Shaping a Minibinder Against a Bacterial NIPSNAP Protein

A helical tryptophan, with phenylalanines nearby, marks the binding site on this bacterial NIPSNAP family protein, shown here in what may be a single domain. The site spans helices and strands and is rich in arginine.

Target sequence: MIGSAQTAQQPPVEAPSPSLAKDSRCFELRTYYAAPGKLEELHARFRNHTMKLFKKHGMEVVGFWGPTDKDKGSENTLVYVMAFPSREARNKAWQAFAADPEWQAARKESEKNGRLAEKVDSVILKATDYATVK

Starting binder: SEREVGRFLEDMLDKLVEKVKAAKSSGVSVEELISDFFSKAEAIIEANGLDVDSMLDNGLMPA

Modelled complex:
Amino acid sequence: MIGSAQTAQQPPVEAPSPSLAKDSRCFELRTYYAAPGKLEELHARFRNHTMKLFKKHGMEVVGFWGPTDKDKGSENTLVYVMAFPSREARNKAWQAFAADPEWQAARKESEKNGRLAEKVDSVILKATDYATVK
Amino acid sequence: SEREVGRFLEDMLDKLVEKVKAAKSSGVSVEELISDFFSKAEAIIEANGLDVDSMLDNGLMPA
């Protein structure tokens, strides 16, 4: 970067922020967009199946949320954050989860009348260096 | 096509799940079965010019 005041406002697009903690675990933000009319069924699958399967596979959840404003997706959106020891551990955990016959039975039963989630976004994150949770 | 690849991977996943059910009585390594499957799935997705992360997160690994 050429030394100028513009460097404070326009960091390199590909460089991660120096404010991310070097000792952070691997966090993952997942955003689910439910199919029309399916949000409560999606919540029910998490409540009745997914939460215990996360525990079975040692997959730590930081929290689950939903937006409250309609124009921000209150009718179709579920948000949650997971923590893993590393990116490699995250990949292995999800692969084991996906291959679990108990999970696949729950998924197929819950989706016999159509999929529950139309789209899943995933973003891998590091904690910031000022966060309490890393 | 993306739809054709997705259906193929789901069929492969169904077969993997049956192997996982059977593995507890046969001594076969479940971890190796799963690792082999996902290595092949990634290769198939890449060979068809599709995005690996999107296909896995939306297709094979929704919770």
């Amino acid at each position: 970067m050429i030394g100028s005041a513009q460097t404070a406002q326009q960091p390199p697009v590909e460089a991660p922020s120096p404010s991310l903690a070097k000792d952070s675990r691997c966090f993952e933000l997942r955003t689910y967009y439910a199919a029309p009319g399916k949000l409560e069924e999606l919540h029910a699958r998490f409540r009745n199946h997914t939460m215990k399967l996360f525990k079975k596979h040692g997959m730590e959840v930081v929290g689950f949320w939903g937006p409250t404003d309609k124009d921000k997706g209150s009718e179709n959106t579920l948000v949650y954050v997971m923590a893993f020891p590393s990116r490699e551990a995250r990949n292995k955990a999800w692969q084991a989860f996906a291959a679990d016959p108990e999970w696949q039975a729950a998924r197929k039963e819950s989706e016999k009348n159509g999929r529950l989630a139309e789209k899943v976004d995933s973003v891998i994150l590091k904690a910031t260096d000022y966060a309490t949770v890393k | 096509s993306e739809r054709e690849v997705g259906r193929f991977l789901e069929d492969m996943l169904d077969k993997l799940v049956e192997k996982v059910k059977a593995a507890k009585s046969s001594g076969v390594s479940v971890e190796e079965l799963i690792s082999d499957f996902f290595s092949k799935a990634e290769a198939i997705i890449e060979a068809n010019g599709l995005d690996v992360d999107s296909m896995l997160d939306n297709g094979l690994m929704p919770a």

The binder has three helices and a short C-terminal loop. Its first two helices lie against the target stretch from Gln95 to Lys108, its third meets target Arg30 and Arg90, and the loop reaches target Trp94. All structures and binding effects here are model predictions, and experiments might show otherwise.

Each candidate carries mutations in the binder and is compared with the parent, the best design up to that point. The parent is retained unless a candidate outscores it.

The first candidate is p.Val17Tyr/p.Lys21Ala. In the binder's first helix, Val17 rests on target Ala99, Pro101 and Gln104, and Lys21 lies against the same proline. The pair scores far below the parent. No reliable binding mode emerges. Tyrosine may be too bulky here, or alanine too short to cover the proline.

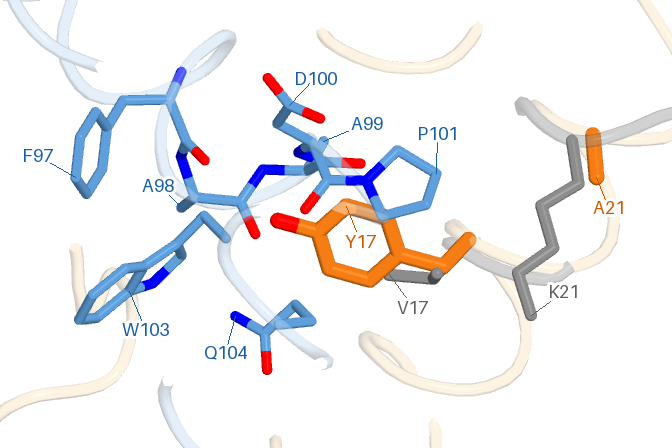
The p.Val17Tyr/p.Lys21Ala candidate laid onto the parent's pose near target Ala99, Pro101 and Gln104, with old side chains gray, new ones orange and target residues blue. Throughout, dashed lines are the polar contacts of just the one model drawn; the text follows the consensus of the predictions, so the two can differ.

In p.Asp14Tyr/p.Phe38His, the mutations replace a first-helix aspartate that forms a salt bridge with target Lys108 and a second-helix phenylalanine that leans on target Gln95. They are predicted to destabilize the complex greatly. The binder's placement becomes uncertain, so neither the lost charge nor the more polar ring can be singled out.

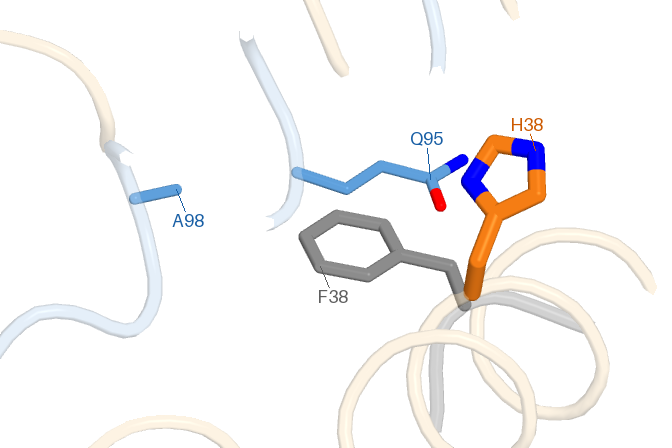
The p.Phe38His mutation on the parent's pose, beside target Gln95 and Ala98.

The candidate p.Phe38Met/p.Glu42Lys alters two second-helix residues facing target Gln95, which Glu42 only grazes. It is far inferior by the score. Met38 still meets the glutamine, while Lys42 finds no lasting partner. Packing increases slightly elsewhere, but binder Gly59 loses its backbone hydrogen bond to target Arg107. Turning an acid into a base near an arginine-rich site may compound the loss of the ring.

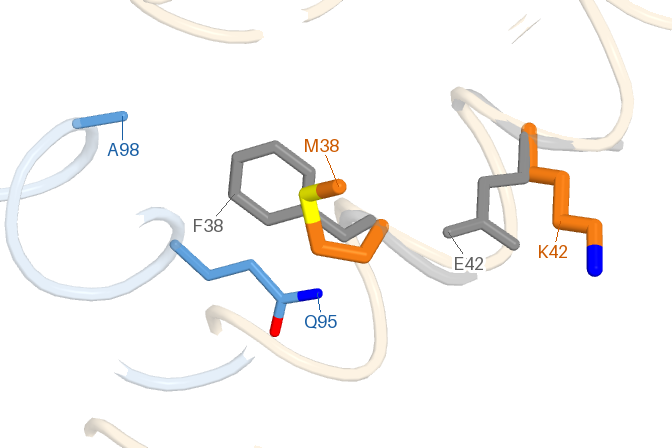
The p.Phe38Met/p.Glu42Lys mutations with target Gln95 and Ala98.

Next, p.Phe38Val/p.Asn58His pairs that phenylalanine with a third-helix asparagine, which hydrogen bonds to the backbone of target Val120. The combination is expected to hurt badly. No dependable pose is found. Valine offers less surface than phenylalanine, and histidine may not reproduce the amide's geometry against the strand.

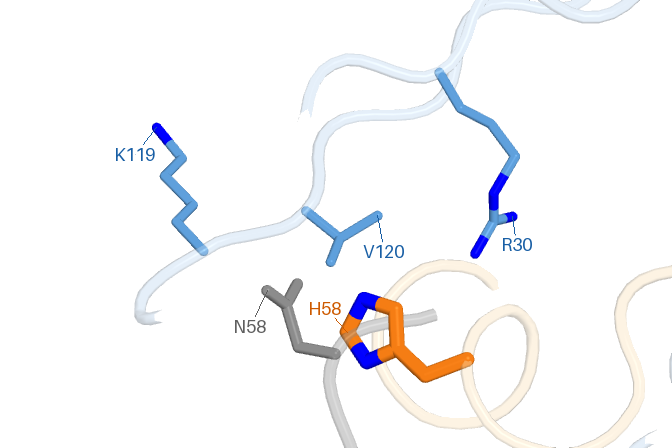
The p.Asn58His mutation on the parent's pose, near target Arg30, Lys119 and Val120.

In p.Ser39Asp/p.Asp57Asn, the second-helix serine has no regular contact with the target. Asp57, in the third helix, forms salt bridges with target Arg30 and Arg90 but also sits close to target Glu28. This candidate is predicted to stabilize the complex and becomes the parent. Asn57 hydrogen bonds to both arginines, and binder Met61 gains contact with target Gln95. A neutral amide plausibly keeps the useful partners while escaping the glutamate's repulsion. Asp39 stays clear of the target, though an indirect contribution is possible.

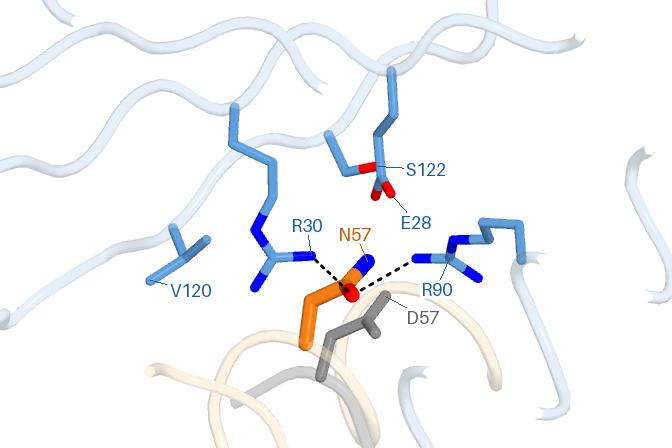
The p.Asp57Asn mutation among target Glu28, Arg30 and Arg90.

The mutations p.Val20Ile/p.Phe38Ile affect a first-helix valine touching target Pro101 and the ring on target Gln95. Although both positions stay hydrophobic, the candidate scores far below the parent. Its pose is unresolved, which suggests that shape matters as well as hydrophobicity at one or both sites.

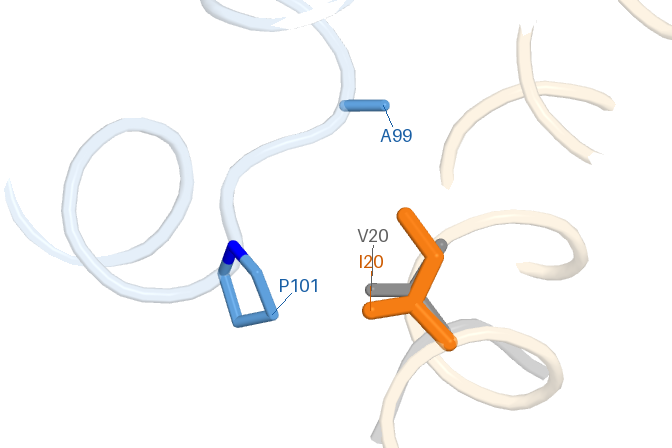
The p.Val20Ile mutation on the parent's pose, by target Ala99 and Pro101.

With p.Leu13Phe/p.Val17His, both changes fall in the first helix. Leu13 brushes target Ala98, Ala99 and Gln104, while Val17 covers target Ala99, Pro101 and Gln104. A large destabilization is predicted. Phe13 settles on both alanines, and His17 keeps the valine's partners while hydrogen bonding to target Gln104 and the Ala98 backbone. However, binder Leu16 loses target Ala99. The rings may disturb the seating of the helix, a cost that new hydrogen bonds need not repay.

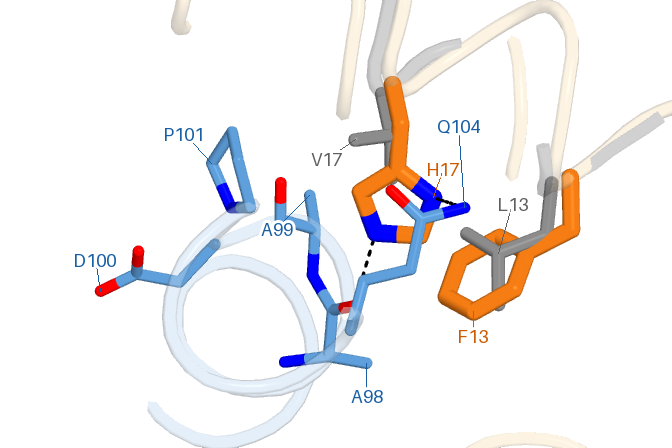
The p.Leu13Phe/p.Val17His mutations against target Ala98, Ala99, Pro101 and Gln104.

The candidate p.Lys24Glu/p.Met61Phe changes a first-helix lysine with no steady partner and a loop methionine that lies on target Trp94 and Gln95, its backbone bonded to target Arg30. It is superior by the score, and both mutations are carried forward. Phe61 preserves those contacts and extends to target Ala98, while Glu24 just reaches target Pro101. Binder Asp53 also gains a salt bridge with target Arg87, and binder Asn57 meets target Ser122. A rigid ring probably suits the surface beside the tryptophan, although the added negative charge may share the credit.

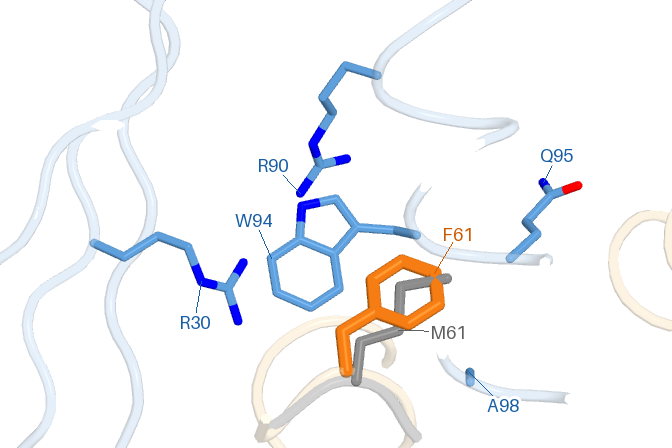
The p.Met61Phe mutation with target Arg30, Trp94, Gln95 and Ala98.

In p.Asp14Asn/p.Ile34Leu, the aspartate paired with target Lys108 changes along with a second-helix isoleucine that contacts target Gln95 and Ala99. The result is expected to hurt. Asn14 retains a hydrogen bond to the lysine, but Leu34 leaves both former partners for target Ala96. Moving the side chain's branch point may spoil the fit, and the lost charge could also matter.

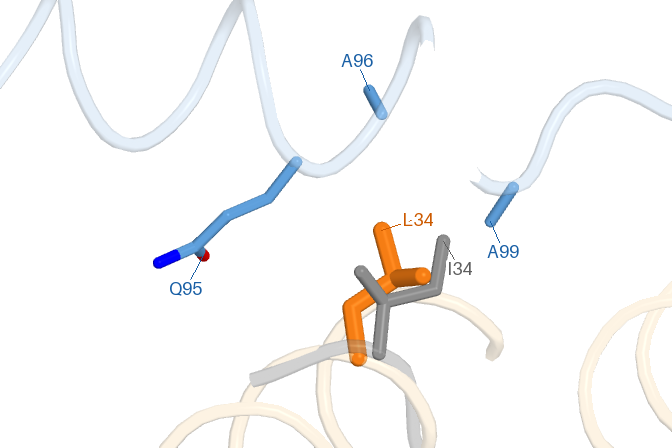
The p.Ile34Leu mutation near target Gln95, Ala96 and Ala99.

The pair p.Asp14Gln/p.Asn58Lys replaces the same aspartate and the asparagine that both touches target Val120 and bonds to its backbone. It scores below the parent. Gln14 turns to hydrogen bond with target Gln104, and Lys58 holds no stable contact, though binder Glu10 gains a salt bridge with target Arg107. Losing the link to the strand is a likely cost.

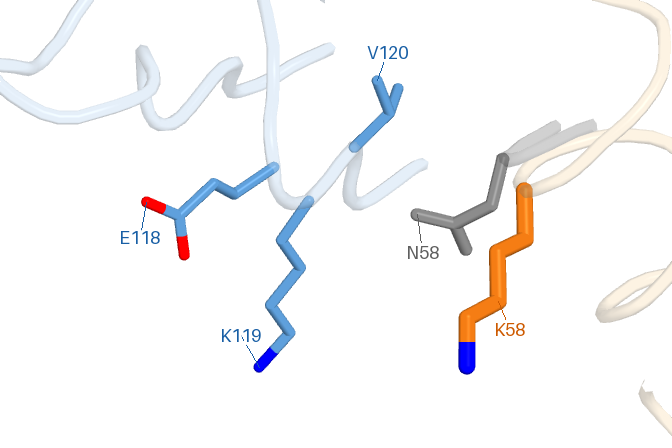
The p.Asn58Lys mutation beside target Glu118, Lys119 and Val120.

For p.Lys21His/p.Phe38Gln, the original residues rest on target Pro101 and Gln95, respectively. The prediction is a much less stable complex. With no trustworthy pose to inspect, the cause is uncertain, but both replacements offer less nonpolar surface for packing.

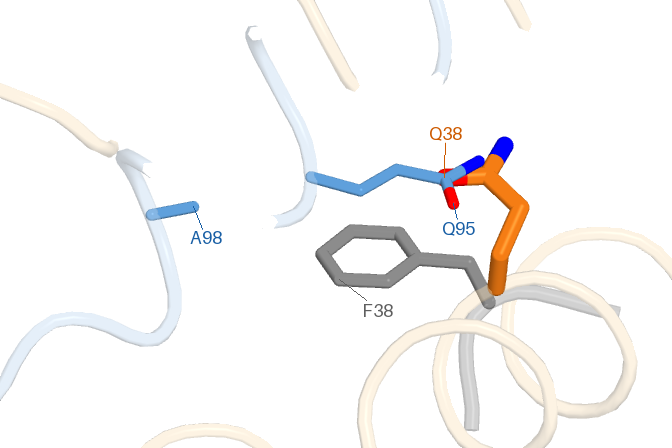
The p.Phe38Gln mutation on the parent's pose, next to target Gln95 and Ala98.

The candidate p.Val20Thr/p.Ala63Val alters the valine on target Pro101 and the binder's C-terminal alanine. That alanine nestles among target Phe54, Trp94 and Phe97, with backbone hydrogen bonds to target Arg45 and Thr50. By the score, the candidate is greatly inferior. Val63 touches more of the aromatic pocket, but its backbone bond to Thr50 gives way to one with target Tyr32. Thr20 leaves the proline and only skims target Ala99, which binder Leu16 loses. A crowded pocket, a loosened first helix or both could be responsible.

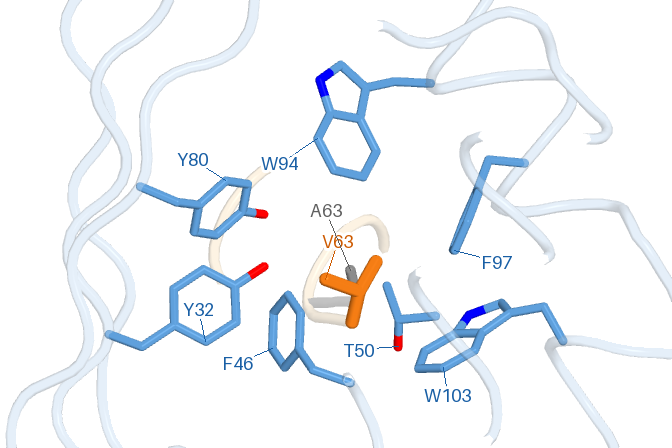
The p.Ala63Val mutation amid target Tyr32, Phe46, Thr50, Trp94, Phe97 and Trp103.

In p.Leu13Met/p.Asp14Ala, the leucine lightly touching target Ala98, Ala99 and Gln104 changes together with the aspartate bridged to target Lys108. The score is essentially unchanged, and the parent stays. Met13 lies on target Ala98, and Ala14 has no persistent partner. Binder Val17 loses target Ala99, while binder Asn58 gains a backbone bond to target Arg115. The salt bridge thus appears dispensable, at least when these other changes accompany its loss.

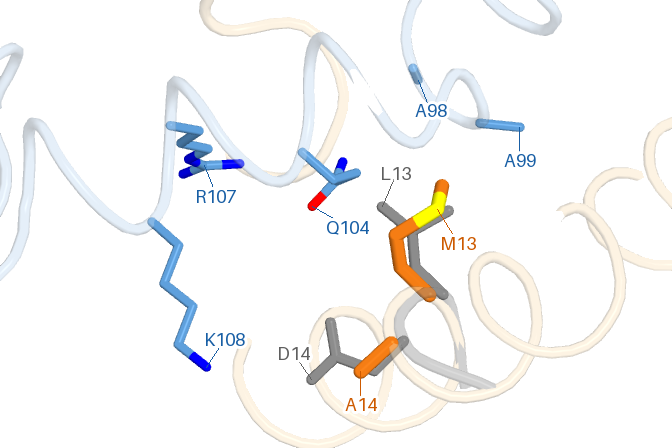
The p.Leu13Met/p.Asp14Ala mutations near target Ala98, Gln104 and Lys108.

The mutations p.Phe38Leu/p.Pro62Tyr replace the ring on target Gln95 and a loop proline whose backbone, in this parent, bonds to target Arg45. Together they are predicted to destabilize the complex. Leu38 keeps the glutamine contact. Tyr62 spreads across target residues including Tyr32, Arg107 and Val120, and its hydrogen bonds include ones to target Arg45 and Glu111. Meanwhile binder Asp53 loses target Arg87, and binder Asn57 loses target Arg30 and Ser122. Accommodating tyrosine may displace the third helix, though the leucine could equally account for the decline.

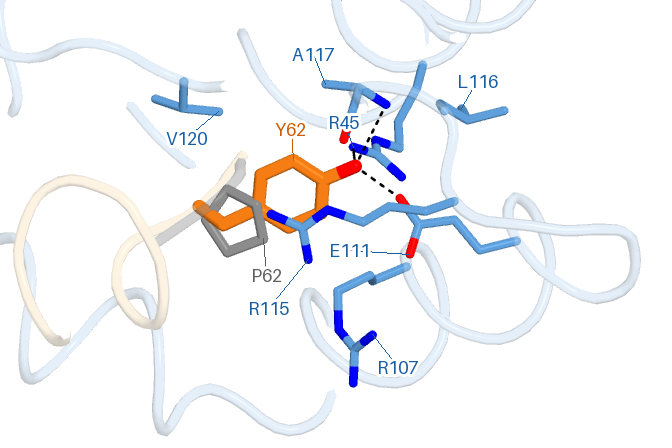
The p.Pro62Tyr mutation among target Arg45, Arg107, Glu111, Ala117 and Val120.

The candidate p.Ser25Glu/p.Pro62Val changes that proline, bonded to target Arg45, and a first-helix serine that stays off the target. It is expected to help and becomes the parent. Val62 fits against target Arg107 and Val120. Binder Asn58 gains a backbone bond to target Arg115, and binder Ala63 picks up a backbone bond to target Tyr32 and contact with target Phe46. Valine may fill the space while freeing the backbone from proline's constraint. Glu25 finds no partner, although its charge might contribute from a distance.

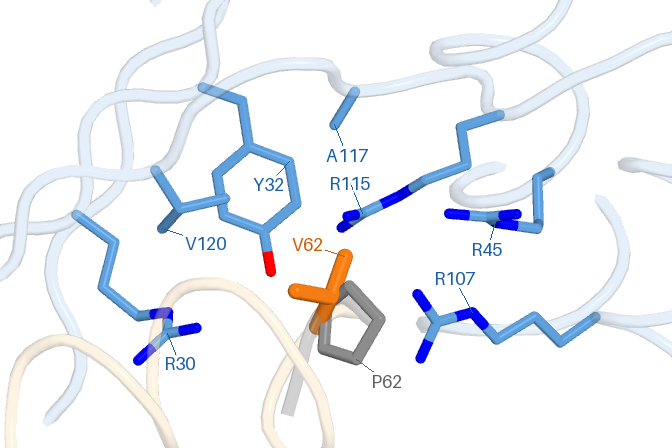
The p.Pro62Val mutation with target Arg45, Arg107 and Val120.

With p.Lys21Ala/p.Phe38His, the side chains on target Pro101 and Gln95 both shrink. This candidate falls far below the parent in score. Each new residue still touches its partner, but binder Asn58 loses its packing on target Val120 and its bond to target Arg115. The local contacts do not explain so large a drop.

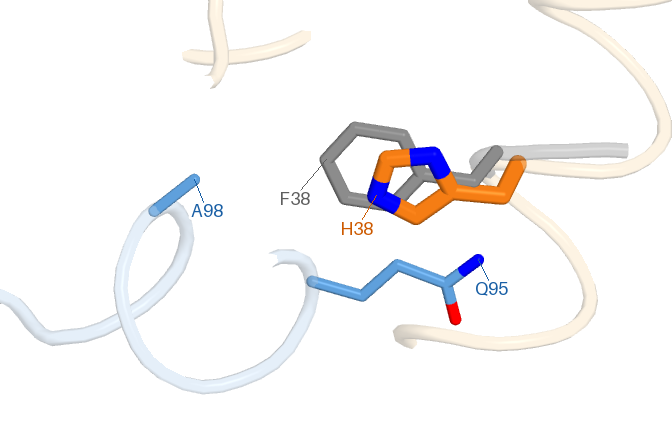
The p.Phe38His mutation beside target Gln95 and Ala98.

In p.Phe38Ala/p.Phe61Asn, one ring being replaced lies on target Gln95 and the other spans target Trp94, Gln95 and Ala98. The change is expected to hurt severely. Ala38 still reaches the glutamine, and Asn61 keeps the backbone bond to target Arg30, but its packing shrinks to the tryptophan alone. Removing both rings probably leaves this target helix poorly covered.

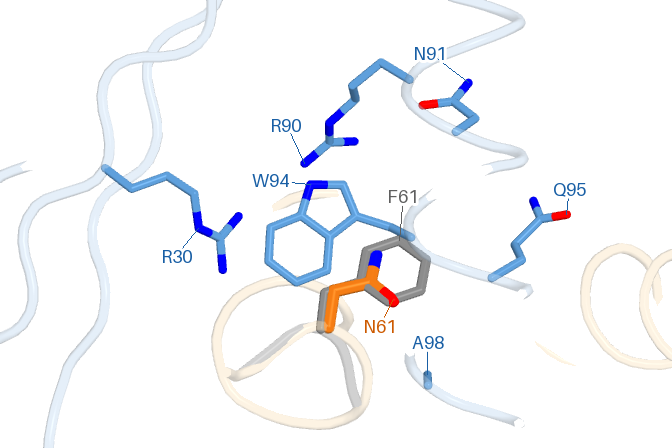
The p.Phe61Asn mutation near target Arg30, Trp94, Gln95 and Ala98.

The best design is therefore p.Lys24Glu/p.Ser25Glu/p.Ser39Asp/p.Asp57Asn/p.Met61Phe/p.Pro62Val. It scores far above the starting binder, and its interface is predicted with confidence.

Final binder: SEREVGRFLEDMLDKLVEKVKAAEESGVSVEELISDFFDKAEAIIEANGLDVDSMLNNGLFVA

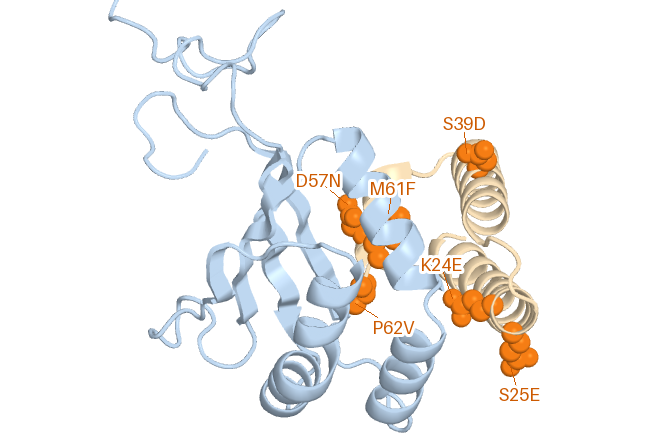
The whole final complex, with the target pale blue, the binder pale orange and side chains that differ from the start as orange spheres.

The predictions favor a binder anchored by its C-terminal loop: an aromatic ring at position 61 beside target Trp94, a compact hydrophobe at 62 against target Arg107 and Val120, and a small terminal alanine in the aromatic pocket. In the third helix, they favor a neutral amide at 57, where target Glu28 adjoins the arginines, asparagine at 58 against the target strand, and an acid at 53 facing target Arg87.

Along the target's Gln95 to Gln104 stretch, the predictions favor keeping binder Val17, Val20, Lys21, Ile34 and Phe38. Every candidate lacking Phe38 scores below its parent, while the salt bridge from binder Asp14 seems less important. Each retained pair also adds an acid at the periphery, which may suit this basic site. Because mutations always come in pairs, all these individual preferences remain inferences. The changes to avoid, as modelled, are rings at position 17, extra bulk at 63, loss of either phenylalanine at the interface, and large side chains that gain contacts at their neighbors' expense.